# Minibinder variants against a Halanaerobium nucleotidyltransferase domain protein

The target is a polymerase beta nucleotidyltransferase domain-containing protein from Halanaerobium.

Target sequence: MDQQIIDKINNIAKEYKFIQAVYLFGSQARDKADQNSDIDIAVLLEADYSEKSGEIKIKLYEEFIKEGLDNIDLVILNQASALLKYEVVKENYLIYKKNDFDAASYQSLMIRKYLDFEYYLKKNQQKFKERILNG

Starting minibinder: SPDLEALFSEETLEILAKASPDLARLVLAIRARMEEEGMDPDEAVDSVLDELRSQGISYQEIINVLRDFLNKYPEFDRPLSKVFRRAVIEVLRQ

Modelled complex:
């Protein structure tokens, strides 16, 4: 991914105190993108701001488009699925973070939550399967 | 990129219809373009937004519906991302 694009995203993000971190994810984070691929970014907000996700998303799209970035797919990470959070922090490609944001702790927590969720689903599937086979 | 197809389940469409009938109709129209006309997701979104515009619905009205919905249901952020981005681009061009 072009460093100029990364710098533009970083410069926009650091102007907003409610942004804790911005991650690159998807094909661009894995260097598998072609020229027509969208740029997937995930924005982690301060906890108080989840109810304003729509306004924040519109504002950030406006800022990106003004800088010529019209191929950004932006998601707000706070209420994303456990799987998406896991995928984002597994790559752990940070474009921006606040100085006091503990990215390593966030990564560890999101991985643990997803693995606990996956284990629960696996356990319940096995119990259901055993019930059908033994009944 | 975000997976529009996550919106196509009957369970998700019921949630959309209760919260925003207009958004549910938009999603159903996108599904029809993809499943019945073979459009890819980008083509389907563009086609539906163009049709809504021809019916007199502004891109700003679409943004307002999306904004209000995502403020209440942030878990749908990823699958609606293409629609959001396209609508914002069109408003800023005019």
């Amino acid at each position: 991914m072009d460093q100029q694009i990364i710098d533009k995203i970083n410069n926009i993000a650091k102007e907003y105190k409610f942004i804790q971190a911005v991650y690159l994810f998807g094909s661009q984070a894995r260097d598998k993108a072609d020229q027509n691929s969208d740029i997937d970014i995930a924005v982690l907000l301060e906890a108080d701001y989840s109810e304003k996700s729509g306004e924040i998303k519109i504002k950030l799209y406006e800022e990106f488009i003004k800088e010529g970035l019209d191929n950004i797919d932006l998601v707000i990470l706070n209420q994303a699925s456990a799987l998406l959070k896991y995928e984002v922090v597994k790559e752990n490609y940070l474009i921006y973070k606040k100085n006091d944001f503990d990215a390593a702790s966030y990564q560890s927590l999101m991985i643990r939550k997803y693995l606990d969720f996956e284990y629960y689903l696996k356990k319940n599937q096995q119990k259901f399967k055993e019930r059908i086979l033994n009944g | 990129s975000p997976d529009l197809e996550a919106l196509f389940s009957e369970e998700t469409l019921e949630i959309l219809a209760k919260a925003s009938p207009d958004l549910a109709r938009l999603v159903l129209a996108i599904r029809a373009r993809m499943e019945e006309e073979g459009m890819d997701p980008d083509e389907a979104v563009d086609s539906v937004l163009d049709e809504l515009r021809s019916q007199g619905i502004s891109y700003q009205e679409i943004i307002n519906v999306l904004r209000d919905f995502l403020n209440k249901y942030p878990e749908f952020d990823r699958p609606l991302s293409k629609v959001f981005r396209r609508a914002v681009i069109e408003v800023l061009r005019q």

All structures and binding outcomes here are computed predictions rather than measurements.

## Binder helix 5 and the target helix around Ile58

The Asn71Ile mutant is predicted to lose binding strength against the parent sequence, meaning the best design so far, here the starting one. Binder Asn71, in helix 5, touches target Glu51 and hydrogen-bonds to Glu55 and the backbone of Ser53 and Gly54. An isoleucine side chain cannot make such bonds, but the mutant has no reliably modelled binding position, so the cause is uncertain. The parent stays.

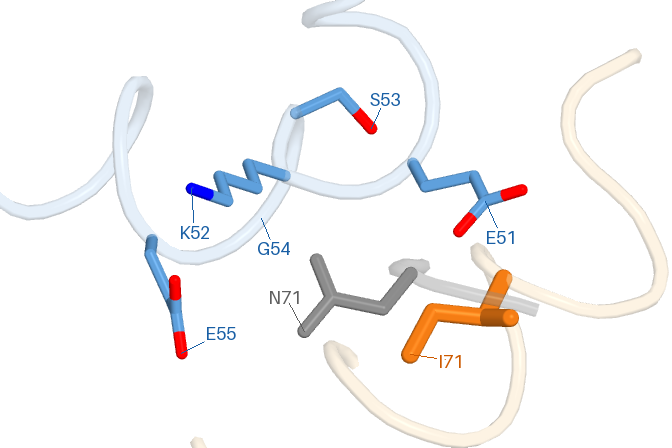
Binder Asn71Ile, with the old side chain gray, the new one orange and target Glu51 through Glu55 blue. Dashes in these pictures mark polar contacts in a single prediction; the discussion ignores those that don't recur across predictions.

Were the binder to take on Ile63Val, the predicted result would be a large improvement in binding. Both side chains rest against target Ile58 from helix 5, and valine is just one carbon smaller. Elsewhere, target Tyr61 gains contact with binder Leu92 and loses a hydrogen bond from binder Ser81. The helices may settle together better, though the contacts don't explain so large a gain. Val63 is carried forward.

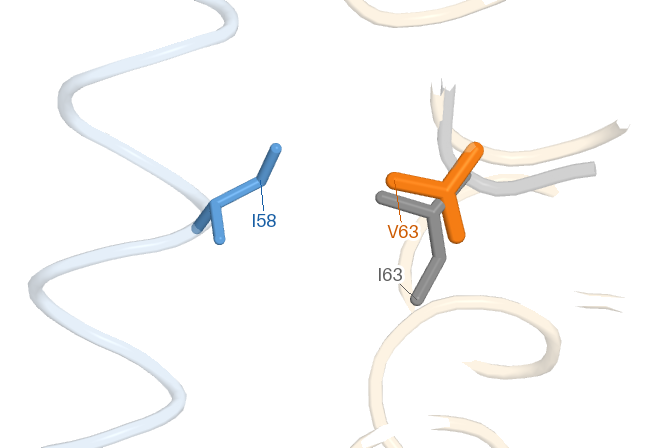
Binder Ile63Val beside target Ile58.

Carrying Val48Ala + Asn71Tyr, the binder is predicted to outperform the parent sequence. Position 48, in helix 4, has no lasting target contact either way. Binder Tyr71 still touches target Glu51 but gives up the asparagine's backbone hydrogen bonds, while binder Arg78 gains a salt bridge to target Glu87. Those hydrogen bonds seem dispensable here, although neither substitution can take the credit alone. Both enter the parent.

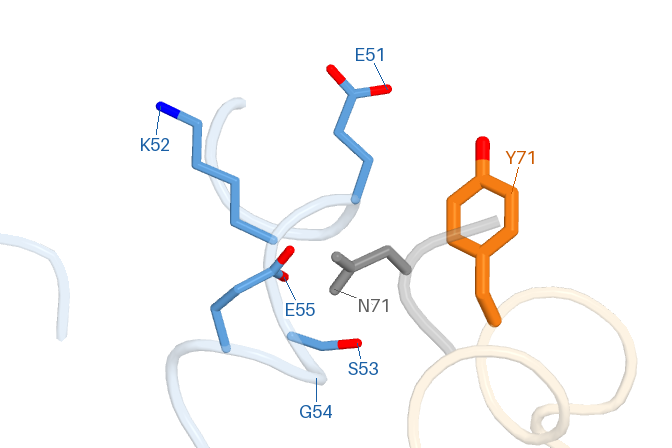
Binder Asn71Tyr with target Glu51 through Glu55.

Versus that parent, Tyr71Asn + Phe84Ala + Glu90Met is predicted to be the stronger binder. The restored Asn71 hydrogen-bonds to the backbone of target Gly54 and Glu55. In binder helix 6, Phe84 lies across target Lys57, Ile58 and Tyr61, whereas alanine reaches only Tyr61. Position 90 has no steady partner before or after. Removing the ring may let its neighbours approach, as binder Leu70 now meets target Ser53 and Lys57, but the effects cannot be separated. All three substitutions are kept.

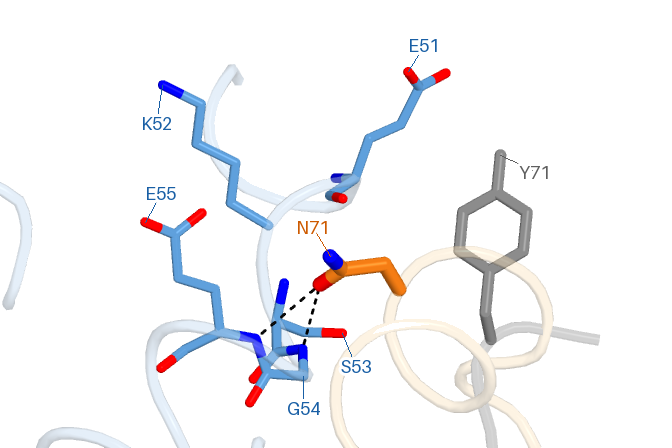
Binder Tyr71Asn with target Glu51 through Glu55.

## Binder helix 6, between the target's helix and strand

Ser20Asn + Leu80Phe + Leu92Arg is expected to leave the complex about as strong as before. Binder positions 20, in a loop, and 80, in helix 6, make no consistent target contact. Near the end of helix 6, Leu92 touches target Ile65 and Lys66, while arginine retains only Lys66. This end of the interface appears tolerant, but the parent is unchanged.

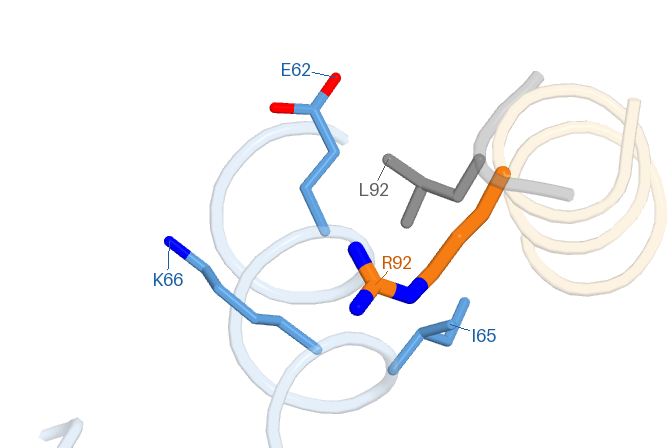
Binder Leu92Arg near target Glu62, Ile65 and Lys66.

As I read the prediction, Arg78Lys + Ser81Asp + Ile89Val is a non-event for binding. Binder Ser81 hydrogen-bonds to target Lys57, Tyr61 and the Leu74 backbone. Aspartate keeps those partners and forms a salt bridge with Lys57, but also puts negative charge beside target Asp73, so attraction and repulsion may cancel. Binder Lys78 loses touch with target Val75, and binder Val89 with target Asp70. None is adopted.

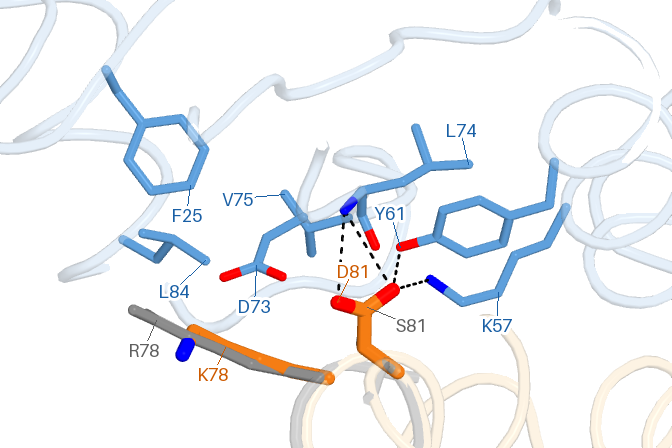
Binder Ser81Asp and Arg78Lys among target Lys57, Tyr61, Asp73, Leu74, Val75 and Leu84.

The modelled interaction of the Val88Tyr mutant loses a great deal of strength against the parent sequence. Binder Val88 nestles among Ile58, Tyr61, Glu62 and Ile65 on the target helix. Tyrosine loses the Tyr61 contact, and binder Leu92 comes away from target Lys66. The ring is probably too bulky for this largely hydrophobic spot, and valine stays.

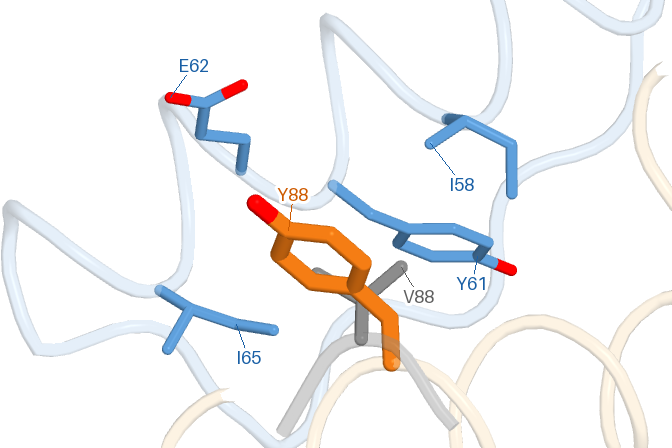
Binder Val88Tyr with target Ile58, Tyr61, Glu62 and Ile65.

With Arg78Ile + Leu92Ile + Arg93Lys, the expected result would be no real change in binding. Binder Ile78 holds on to target Val75 but not Leu84. Binder Ile92 adds target Glu62 to the leucine's contacts, and Lys93 preserves the arginine's salt bridge to target Asp70. These last two swaps conserve their chemistry, which may be why little changes. The parent is retained.

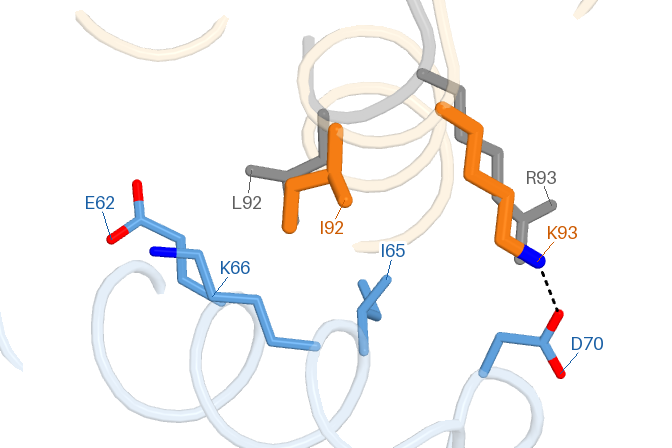
Binder Leu92Ile and Arg93Lys near target Glu62, Ile65, Lys66 and Asp70.

The binder carrying Asn71Ser + Ser81Asn + Ala84Phe underperforms the parent sequence in predicted binding. The shorter Ser71 has no steady hold on the target. Binder Asn81 touches target Asp73 but lacks the serine's bonds to Lys57 and Leu74. Binder Phe84 again spans target Lys57, Ile58 and Tyr61, while binder Leu70 loses its contacts, consistent with the ring crowding its neighbours. Any of the three could be responsible, and all are dropped.

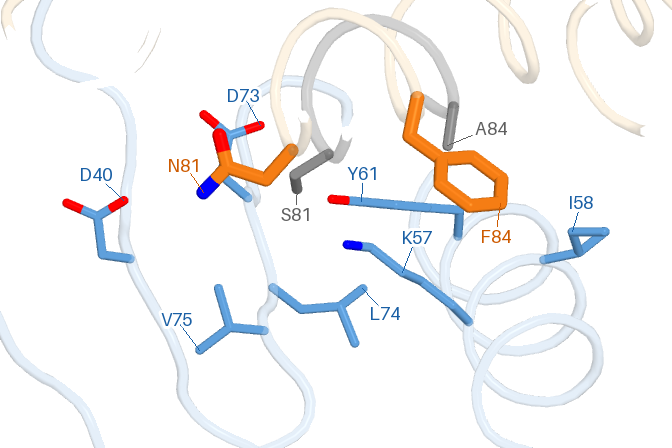
Binder Ser81Asn and Ala84Phe with target Lys57, Ile58, Tyr61, Asp73 and Leu74.

Next to the parent sequence, Ser81Phe is predicted to be a far weaker binder. The serine's hydrogen bonds to target Lys57, Tyr61 and Leu74 vanish, leaving a ring against target Asp73. I infer that this junction of helix and strand suits a small side chain with a well-placed oxygen. Serine remains.

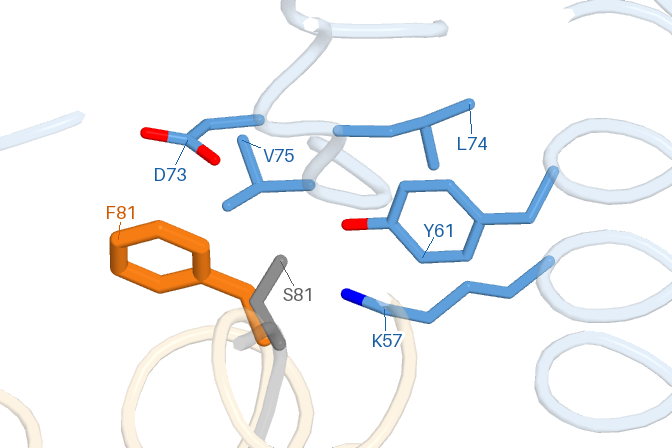
Binder Ser81Phe with target Lys57, Tyr61 and Asp73 through Val75.

## The binder's turn between helices 5 and 6

Note that Leu70Val + Arg78Met is expected to weaken the complex. Binder Leu70, late in helix 5, leans on target Lys57 and bonds through its backbone to Ser53, whereas valine touches only Gly54. Binder Met78 keeps target Val75 but loses Leu84. Similar losses are tolerated in the Arg78Ile-containing mutant, so the contacts don't settle the cause. Neither substitution is kept.

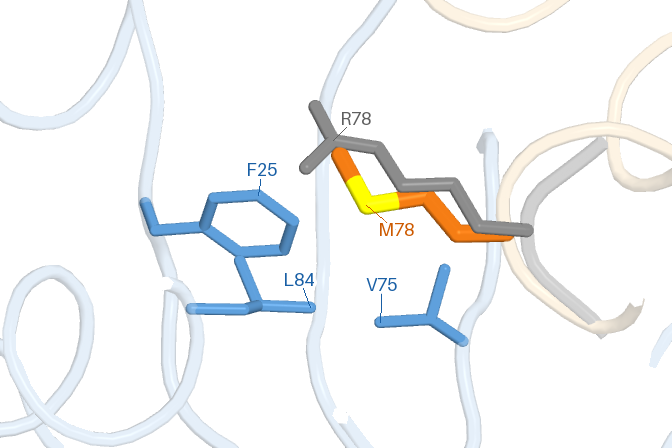
Binder Arg78Met near target Phe25, Val75 and Leu84.

The way I see the prediction, Asp77Asn + Ala84Leu + Leu92Phe is a large loss for binding. Binder Asp77, at the start of helix 6, forms a salt bridge with target Lys57, lies against Val75 and Ile76, and hydrogen-bonds to the Ile76 backbone. Neutral asparagine still hydrogen-bonds to Lys57 but loses the salt bridge and the bond to Ile76. The binder's bulkier Leu84 and Phe92 touch more of the target helix without rescuing the mutant. The lost charge is one plausible cause, and the set is discarded.

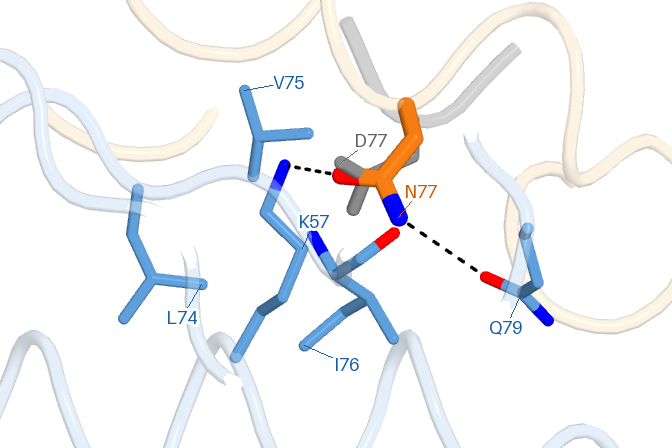
Binder Asp77Asn with target Lys57, Leu74 through Ile76, and Gln79.

The interaction made by Arg67His + Asp77Asn is computed to be much weaker than the parent's. In binder helix 5, Arg67 stretches across target Gly54, Glu55 and Ile58, while histidine reaches only Glu55. This time binder Asn77 keeps the bond to the target Ile76 backbone, yet again lacks the salt bridge. That points toward the charge, although His67 may contribute. The parent stands.

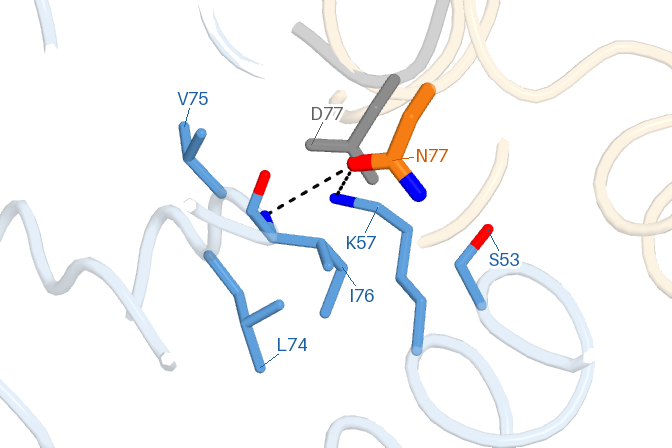
Binder Asp77Asn with target Ser53, Lys57 and Leu74 through Ile76.

Were the binder to take on Leu70Asn, predicted binding would stay about the same. Asparagine still hydrogen-bonds to target Ser53 and touches Gly54 in place of Lys57. Next door, binder Asn71 loses some packing and bonds to the side chain of target Glu55 instead of its backbone. The new polar contacts may offset the lost ones. The parent keeps leucine.

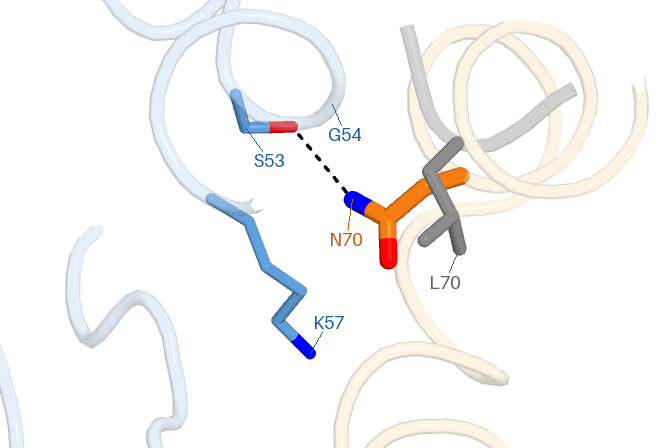
Binder Leu70Asn beside target Ser53, Gly54 and Lys57.

Carrying Asp77Tyr alone, the binder falls far short of the parent sequence in predicted binding. Tyrosine finds hydrogen bonds to target Ser53 and the Gly54 backbone, but forfeits the Lys57 salt bridge and the bond to the Ile76 backbone. Binder Leu70 also loses its contacts. A large neutral ring apparently cannot replace a compact negative charge here, and it is not adopted.

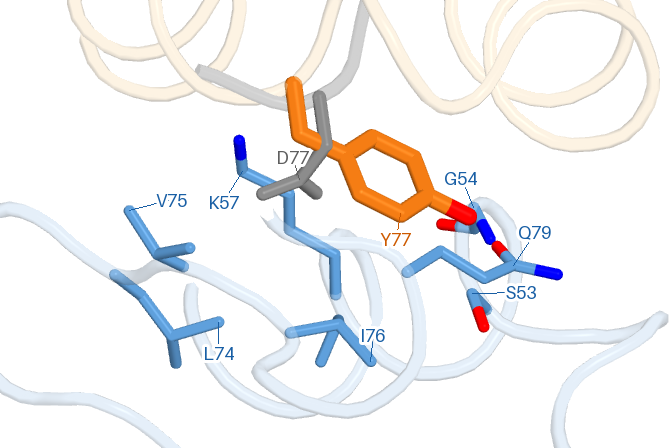
Binder Asp77Tyr with target Ser53, Gly54, Lys57 and Ile76.

Versus the parent sequence, Asp77Thr + Val88Leu is expected to be much the weaker binder. Binder Thr77 stays against target Lys57, but without a salt bridge or any hold on Val75 and Ile76. Binder Leu88 touches the same target residues as valine. I suspect position 77, though extra bulk at 88 could also hurt. Both are left out.

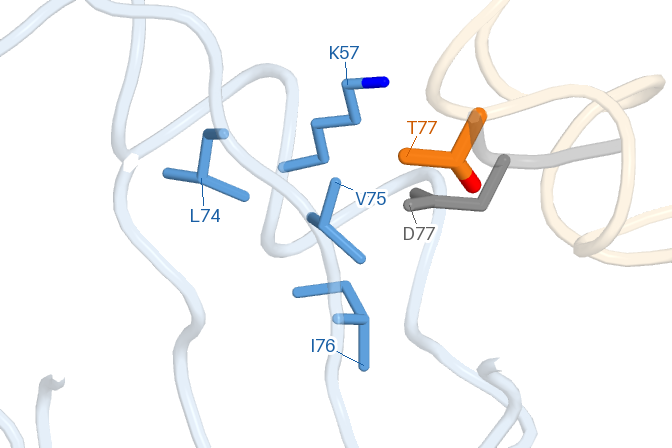
Binder Asp77Thr with target Lys57 and Leu74 through Ile76.

## The interface as a whole

The top-ranked variant is the starting binder with Val48Ala + Ile63Val + Phe84Ala + Glu90Met. It has a confidently modelled interface and is predicted to bind far better than the start.

Final sequence: SPDLEALFSEETLEILAKASPDLARLVLAIRARMEEEGMDPDEAVDSALDELRSQGISYQEIVNVLRDFLNKYPEFDRPLSKVARRAVIMVLRQ

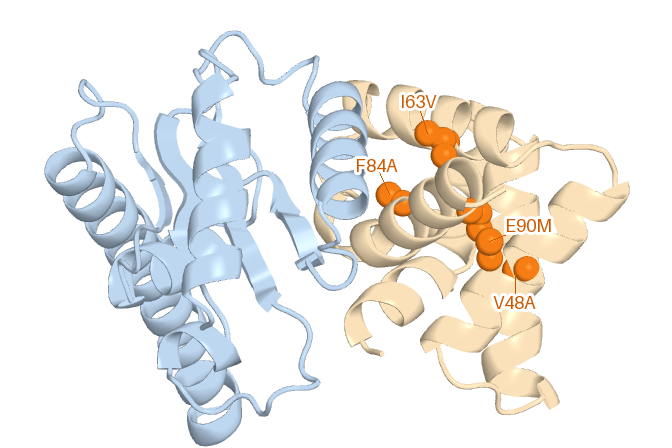
The final complex, with the target pale blue, the binder pale orange and side chains that differ from the start as orange spheres.

The predictions favor a binder whose helix 6 spans the target's helix and strand with compact side chains. Binder Asp77 supplies a negative charge for target Lys57, a small hydrogen-bonding residue such as Ser81 links target Tyr61 and Leu74, and a modest hydrophobe, Val88, fits between target Ile58 and Ile65. Positive charges at binder positions 85 and 93 pair with target Asp38 and Asp70, though no mutant tests their removal.

In helix 5, valine is strongly favored over isoleucine at 63, and asparagine over isoleucine at 71. Support for Ala84 in helix 6 comes only from combined substitutions, and binder positions 70, 78 and 92 tolerate some variety. Above all, the predictions argue against removing the charge at binder position 77 or placing aromatic rings at 77, 81 or 88.